Designing a minibinder for a DUF1330 domain

The starting design is a helical minibinder of 92 residues, set against a DUF1330 domain-containing protein from Pseudomonadota. All structures and outcomes here are computed, so each change in binding is a prediction rather than a measurement.

Target: MGTTEYSREALEAVAETLAEEGPVYMINMVRYRAEADYGEERDLPACSGREAYFERYAPAFAKVAQGEDYSVFFVGNVRGMLASENGESWDDVVIVRYSAFSALRRILESEAYKSEAAPHRGAALADWRFIATTSPFTAG

Starting design: SERIERILARLRGELLQLARNYEEAAAAGDEDRMRIVKVVFDVNFTQFAYYLRKRQGEDGNPDIDDLEIEDESGLSEEEKAIYAFYRELKAQ

Predicted starting complex, target first:
């Protein structure tokens, strides 16, 4: 039921609509697995999905994204769903600011991201929304 | 360059605020908040270390597990404070 992979077609469509490069605020809504699930492909110590996300995925992402202009803009711990569909739940909201959508695209499409970071995201998350936004207020 | 300076200026501001957030979490005894703020600090610090080295004319990517700097003579007081905090977190 959950979605843990982004759509390449959607990535291309968003890239077309952001004709002029400017800051993009990528909104991540995440729900963690109780235990990270690497399948049988990796021999890593057991941990929660949240631990895998923050303690494995985030450092791997930082390593593969060096040289791009980005930073973690916001982390929110979800304390309640005041309006939602039945059964919908999220654990955290993470917003990452990129100087341009092309910076994100280069990271996601890189061999290093796919091999070194993406597996940790897949092991960590039971569900994910990955939403591209721009802001009318950003001065910086 | 101007681009590198703008990036560093933004990161300096963000990292100083994260250091304050960490100290607030520690004063409150909020271990989970400390852990999350540290992760965010480390991610943004990796970017800071990369661009700081570019400003100094260095090539290549630093080892994410050891972002220390040997020569602080070119750093502003704020940049030195950021490195001091990085060292504090690594010592834990």
């Amino acid at each position: 039921m959950g979605t843990t992979e982004y759509s390449r077609e959607a990535l291309e469509a968003v890239a077309e609509t952001l004709a002029e490069e400017g800051p993009v605020y990528m909104i991540n809504m995440v729900r963690y697995r109780a235990e990270a699930d690497y399948g049988e492909e990796r021999d890593l110590p057991a941990c929660s999905g949240r631990e895998a996300y923050f303690e494995r995925y985030a450092p791997a992402f930082a390593k593969v994204a060096q040289g791009e202009d980005y930073s973690v803009f916001f982390v929110g711990n979800v304390r309640g769903m005041l309006a939602s569909e039945n059964g919908e739940s999220w654990d955290d909201v993470v917003i990452v600011r990129y100087s341009a959508f092309s910076a994100l695209r280069r990271i996601l499409e890189s061999e290093a991201y796919k091999s070194e970071a993406a597996p940790h995201r897949g092991a960590a998350l039971a569900d994910w929304r990955f939403i591209a936004t721009t802001s009318p207020f950003t001065a910086g | 360059s101007e681009r590198i300076e703008r990036i560093l200026a933004r990161l300096r501001g963000e990292l100083l605020q994260l250091a304050r957030n960490y100290e607030e979490a520690a004063a409150a005894g909020d271990e989970d908040r400390m852990r999350i703020v540290k992760v965010v600090f480390d991610v943004n610090f990796t970017q800071f270390a990369y661009y700081l080295r570019k400003r100094q004319g260095e090539d290549g990517n630093p080892d994410i597990d050891d972002l220390e700097i040997e020569d602080e003579s070119g750093l502003s007081e704020e940049e030195k404070a950021i490195y001091a905090f990085y060292r504090e977190l690594k010592a834990q």

The binder's second helix lies across a target helix, loop and strand. Its I36, V39, V40, V43 and T46 cover a largely nonpolar patch that includes target F54, A58, A62, Y70 and V72. At one end, binder D32 and R35 form salt bridges with target R50 and E55. Toward the other, binder N44, Q47 and Y51 hydrogen-bond to the target's backbone. The first helix contributes I7, R10 and E14 near target D69 and S71.

Every mutation is in the binder. Each mutant is made from, and compared with, the best design so far, called the baseline.

1. Problem: Does K38R send predicted binding up, down, or leave it flat? Solution: Flat. Neither lysine nor arginine makes a steady target contact from this spot on the second helix, and the charge is unchanged. Binder N44 picks up contact with target V72, but the starting design remains the baseline.

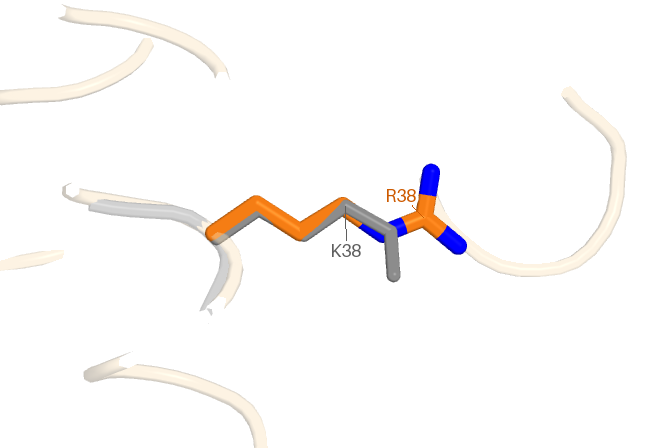
K38R has no target residue near enough to draw; in the close-ups, the old side chain is gray, the new one orange and target residues blue. Only one of the repeated predictions is pictured each time, with dashes for its possible hydrogen bonds; the text counts only contacts that most of the models share.

2. Problem: Is V43R predicted to strengthen the binder's hold on the target? Solution: No, predicted binding gets far weaker. V43 nestles among target A58, A62, Y70 and V72, whereas the mutant cannot be placed reliably at all. A long, charged side chain probably finds neither room nor a charge partner in this nonpolar patch.

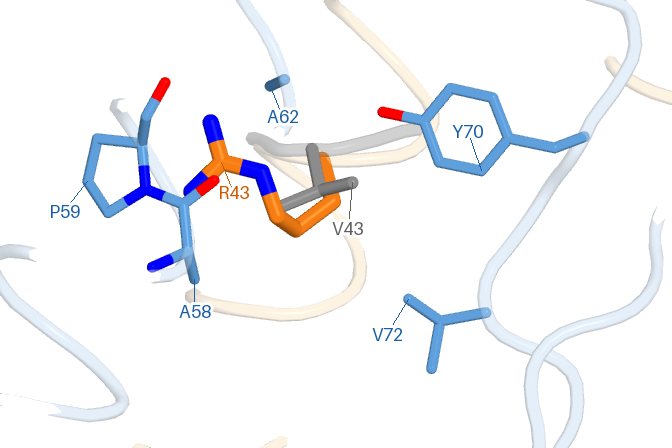
V43R with target A58, P59, A62, Y70 and V72.

3. Problem: Does R10W retain, exceed, or fall short of the baseline's predicted binding? Solution: It falls short. Tryptophan keeps a hydrogen bond to target S71, rests against target F73 and R97, and removes the like-charge pairing with R97. However, the salt bridge to target D69 goes, as does binder T46's contact with target A62. The salt bridge seems worth more than the new packing.

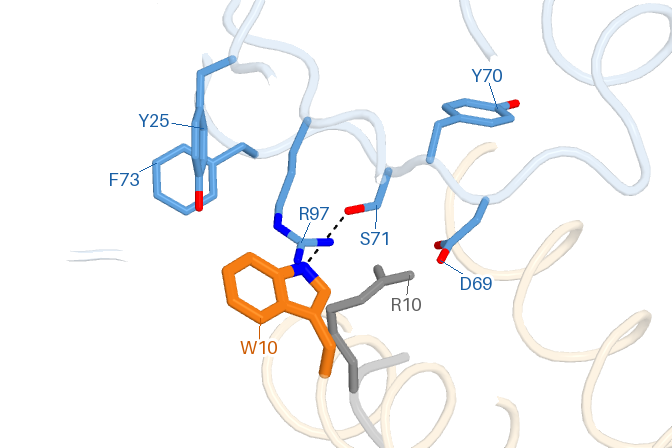
R10W with target Y25, D69, Y70, S71, F73 and R97.

4. Problem: Is the I7L, Q47R mutant predicted to be a poorer binder than the baseline? Solution: Yes, much poorer. In the baseline, I7 touches target D69, while Q47 lies against target Y70 and hydrogen-bonds to the backbone of target E68. The mutant has no dependable binding pose. Arginine may be too long beside that loop, but either mutation could be responsible.

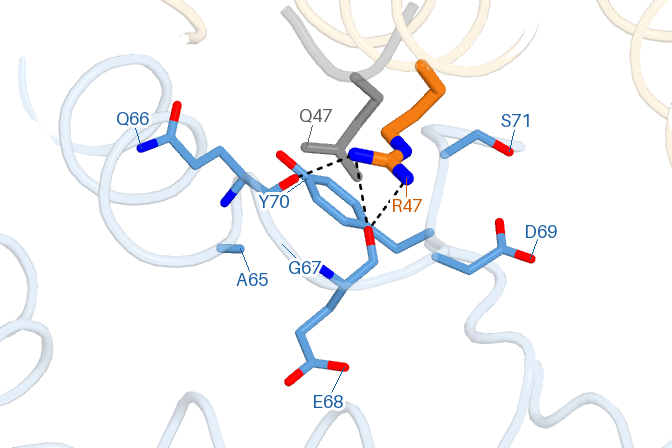
Q47R with the target stretch from A65 to S71.

5. Problem: Might N44H make this a weaker binder in the model? Solution: Not weaker; it is predicted to be stronger. Histidine keeps asparagine's contact with target S71 and its hydrogen bond to the backbone of target V72, and also packs against V72. A flat, polar ring plausibly suits this strand by covering more of it while still bonding.

Nearby, binder R10 and Q47 gain hydrogen bonds to the backbone of target Y70. Binder E14 loses its bond to target S71, Q47 its bond to target E68, and V43 its contact with target V72. N44H is carried into the new baseline.

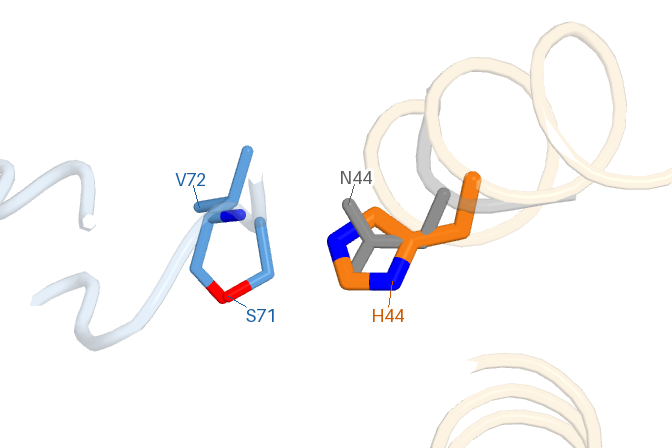
N44H with target S71 and V72.

6. Problem: Up, down, or flat: what do I36R and Q47F together do to predicted binding? Solution: Sharply down, with no trustworthy pose. I36 had rested on target F54, and Q47 had both touched target Y70 and bonded to its backbone. Arginine brings charge to a nonpolar contact, and phenylalanine's side chain cannot hydrogen-bond. Either could explain the drop.

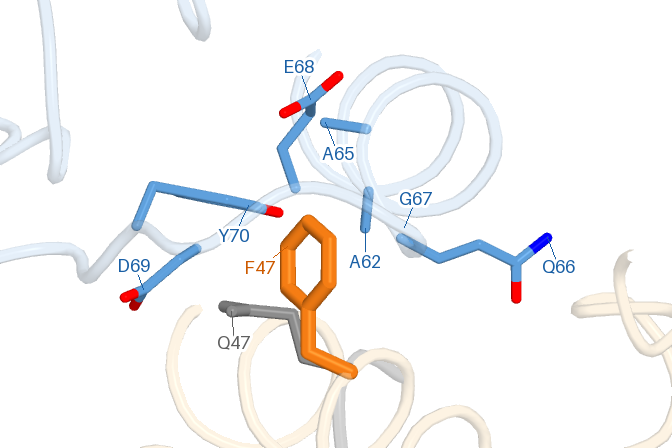
Q47F, with the mutant laid onto the earlier design's pose, beside target A62 and A65 through Y70.

7. Problem: Are D32E and H44R together expected to tighten the hold on the target? Solution: No, the predicted hold is far weaker. The baseline pairs D32 with target R50 and fits H44 against target S71 and V72, but the mutant's placement is uncertain. Since D32E keeps its charge, the long arginine at 44 is the likelier cause, though the pair does not prove it.

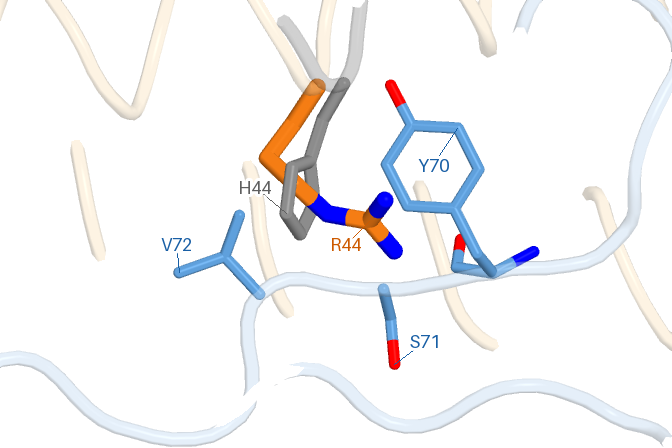
H44R with target Y70, S71 and V72.

8. Problem: Determine whether R10D retains, exceeds, or falls short of the baseline's modelled binding. Solution: It falls far short. Arginine reaches target D69 and the backbone of target Y70, while aspartate holds nothing steadily. It is shorter and may be repelled by D69. Binder Q47 also shifts its bonding from the backbone of target Y70 to that of target G67 and E68.

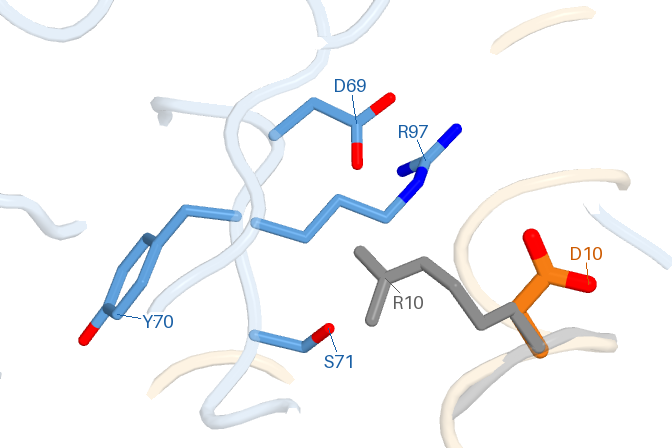
R10D with target D69, Y70, S71 and R97.

9. Problem: Is R10N predicted to be a poorer binder? Solution: Yes, by a wide margin. Neutral asparagine also loses arginine's target contacts, although binder Q47 gains a bond to the backbone of target E68. Repulsion alone therefore cannot explain the results at position 10. Reach and positive charge both seem to matter, which fits the milder loss with tryptophan, uncharged but large enough to touch the target.

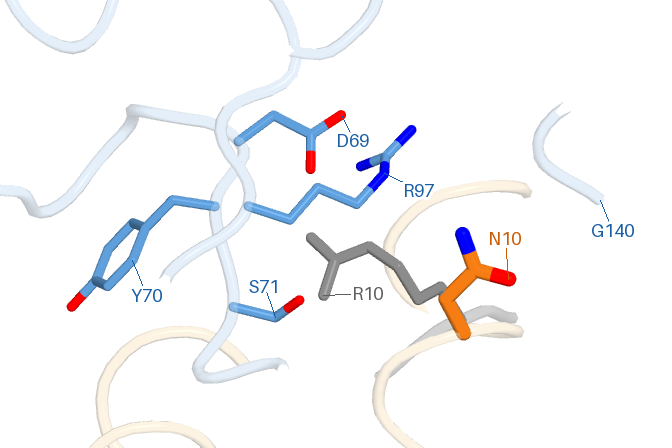
R10N with target D69, Y70, S71, R97 and G140.

10. Problem: Might I7F with R35M weaken predicted binding? Solution: Yes, greatly. F7 touches target D69 as isoleucine did, and M35 lies against target F54 and E55, where the baseline's arginine only grazes E55. Yet binder V43 loses target A58 and A62, and binder R10 loses its bond to target Y70. New bonds to the target's loop apparently do not make up for this looser center, and neither mutation can be singled out.

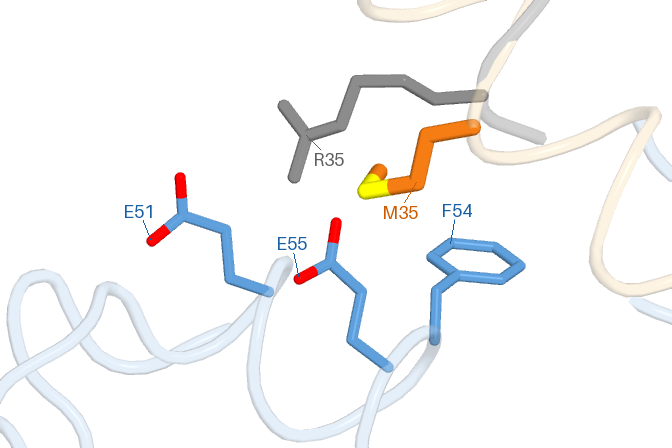
R35M with target E51, F54 and E55.

11. Problem: With I36L and H44Q, is predicted binding up, down, or flat? Solution: Flat. Leucine keeps target F54 and adds target V75. Glutamine gives up histidine's packing against target V72 but bonds to the backbone of both Y70 and V72. Binder R10 and E14 gain bonds to target S71, while binder D32 loses its salt bridge to target R50. Gains and losses may cancel, and the baseline stays.

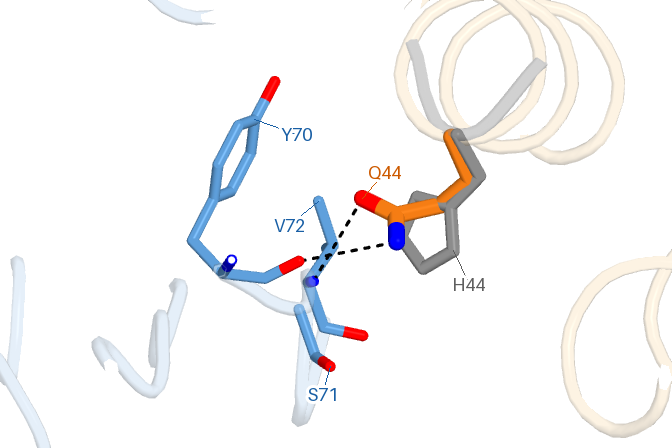
H44Q with target Y70, S71 and V72.

12. Problem: Do Q47N and Y51F together strengthen the predicted hold? Solution: Yes, they do. The shorter amide at 47 leaves target Y70 and hydrogen-bonds to the backbone of target G67 and E68. Tyrosine 51 had bonded to those same residues; phenylalanine lacks the hydroxyl and simply packs against them. Binder R10 and E14 also gain bonds to target S71.

The pair seems to divide the work, with asparagine satisfying the loop's backbone and the ring covering it, though neither mutation is tested alone. Both join N44H in the new baseline.

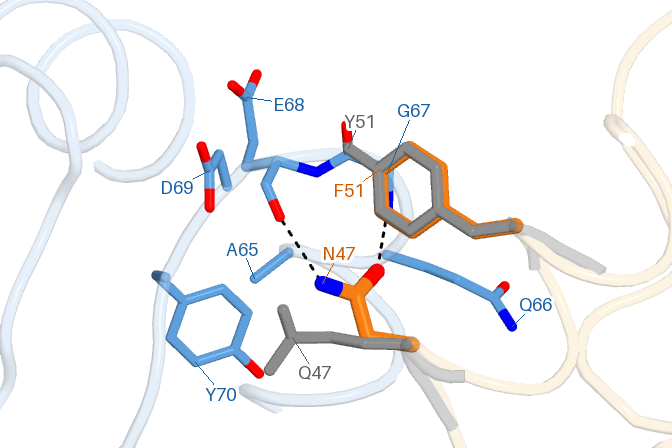
Q47N and Y51F with the target stretch from A65 to Y70.

13. Problem: Does E88R retain, exceed, or fall short of the baseline's computed binding? Solution: It retains it. This position on the third helix has no lasting target contact with either charge. Binder F51 loses touch with target E68 at no evident cost, and the baseline is unchanged.

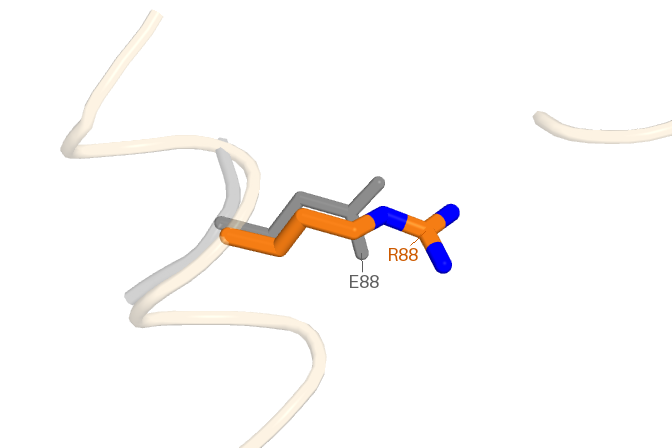
E88R, with no target residue close enough to draw.

14. Problem: Is T46P expected to be a poorer binder than the baseline? Solution: Yes, far poorer. T46 sits against target A62 and Q66, with a backbone hydrogen bond to Q66. Proline only brushes Q66, and binder I64 loses that residue too. Lacking a backbone NH, proline probably distorts the helix that carries most of the interface.

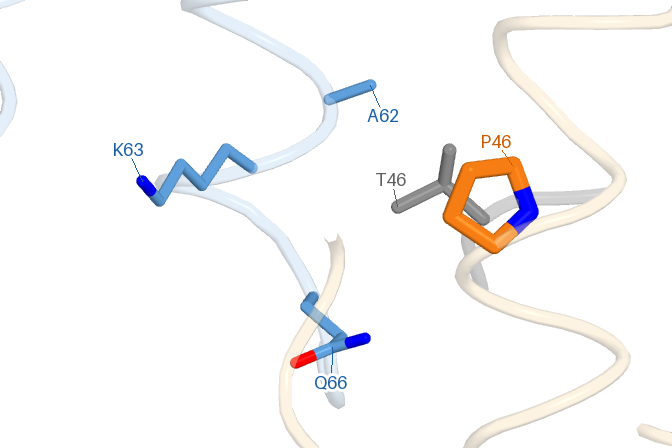
T46P with target A62, K63 and Q66.

15. Problem: Might A27E with D32E make a weaker binder in the model? Solution: Not weaker, just about equivalent, so the baseline stays. Position 27, on the first helix, has no steady target contact before or after. E32 keeps aspartate's salt bridge to target R50. This tolerance points further toward H44R as the trouble in mutant 7.

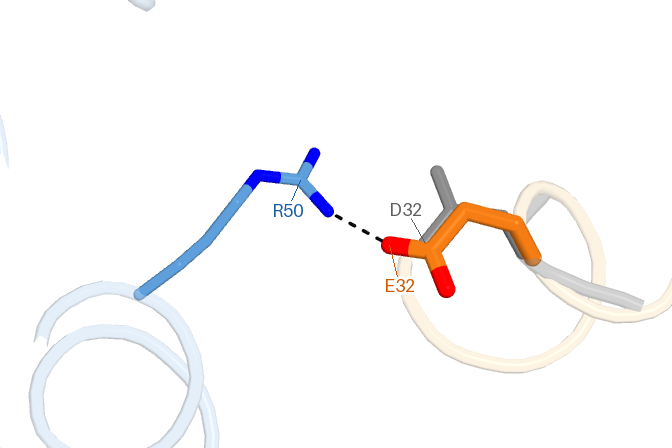
D32E with target R50.

16. Problem: Up, down, or flat: where does predicted binding go with I4S and D32E? Solution: Flat. Neither isoleucine nor serine at 4 engages the target, and E32 again pairs with target R50, so either acid seems to serve. Binder I64 gains a backbone bond to target Q66 while binder F51 loses target E68. Neither mutation is kept.

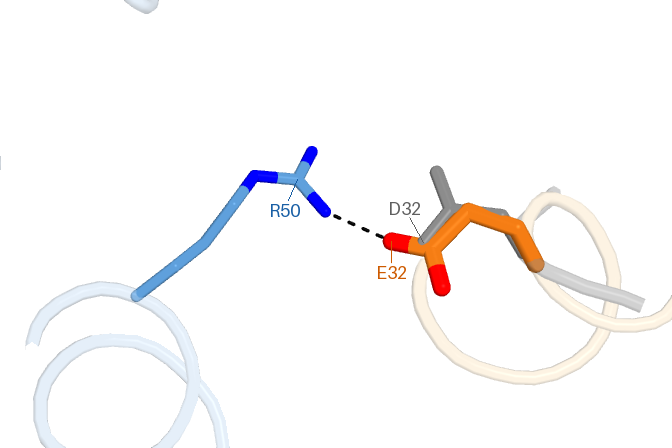
D32E, from the mutant also carrying I4S, with target R50.

17. Problem: Is D65E predicted to strengthen binding? Solution: No, it stays roughly where it was. Both acids at this binder loop position form a salt bridge with target K63. The longer glutamate also packs against K63, while binder F51 slips off target E68. The extra length brings no evident benefit, so D65 stays.

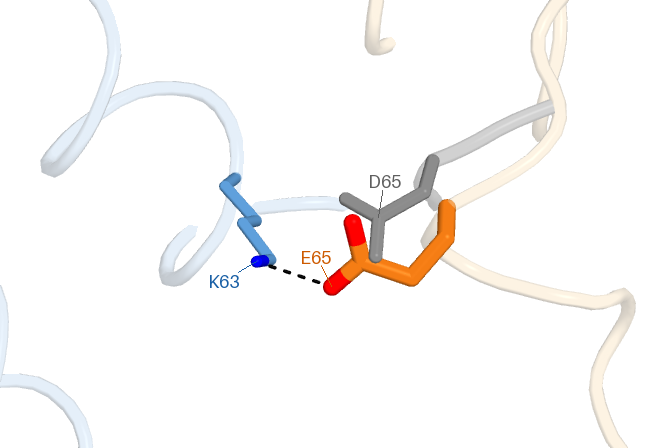
D65E with target K63.

18. Problem: Determine whether I64L retains, exceeds, or falls short of the baseline's predicted binding. Solution: It retains it. Leucine, similar in size and character to isoleucine, still lies against target K63 and Q66 and adds a backbone bond to Q66. Binder F51 again loses target E68. The baseline holds.

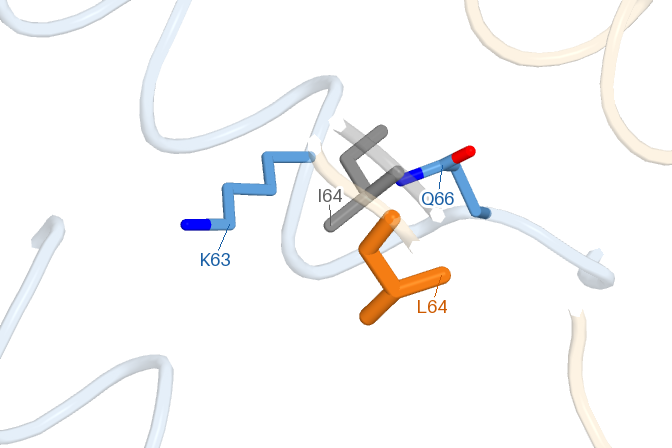
I64L with target K63 and Q66.

19. Problem: Is I64S predicted to be a poorer binder? Solution: No, an equivalent one. Serine gives up isoleucine's packing against target K63 and Q66, making only glancing contact with K63. Meanwhile, the backbones of binder P62 and D63 bond to target Q66 and K63, respectively. The loop may compensate, or this packing may simply matter little. I64 stays.

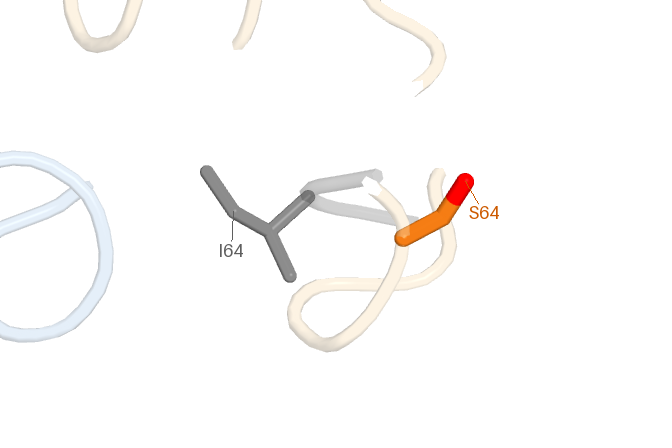
I64S, with the old binder laid onto the new pose and no target residue close enough to draw.

The best design overall is mutant 12, carrying N44H, Q47N and Y51F. It is predicted to bind far better than the starting design, and its interface is modelled with confidence.

Final design: SERIERILARLRGELLQLARNYEEAAAAGDEDRMRIVKVVFDVHFTNFAYFLRKRQGEDGNPDIDDLEIEDESGLSEEEKAIYAFYRELKAQ

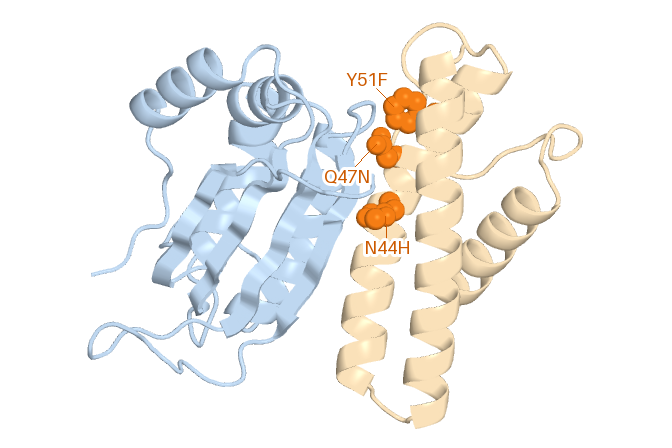
The final complex, with the target pale blue, the binder pale orange and side chains that differ from the start as orange spheres.

For this target, the predictions favor an unbroken helix with nonpolar side chains at binder 36, 39, 40 and 43, covering target F54, A58, A62, Y70 and V72. Beside these, they favor histidine at binder 44 against the target strand, with glutamine tolerated alongside I36L. At the target's G67 and E68 loop, they prefer a short amide at binder 47 paired with phenylalanine at 51. Arginine is the best residue tried at binder 10, where it reaches target D69, Y70 and S71.

The edges are more forgiving in the models. Either acid suits binder 32 and 65, opposite target R50 and K63, and binder 64 accepts leucine or serine. The predictions argue against arginine at binder 43, proline at 46, and replacing R10, especially with a short side chain. Arginine at 36, 44 or 47, phenylalanine at 7 or 47, leucine at 7 and methionine at 35 also call for caution, though each appears only in a double mutant.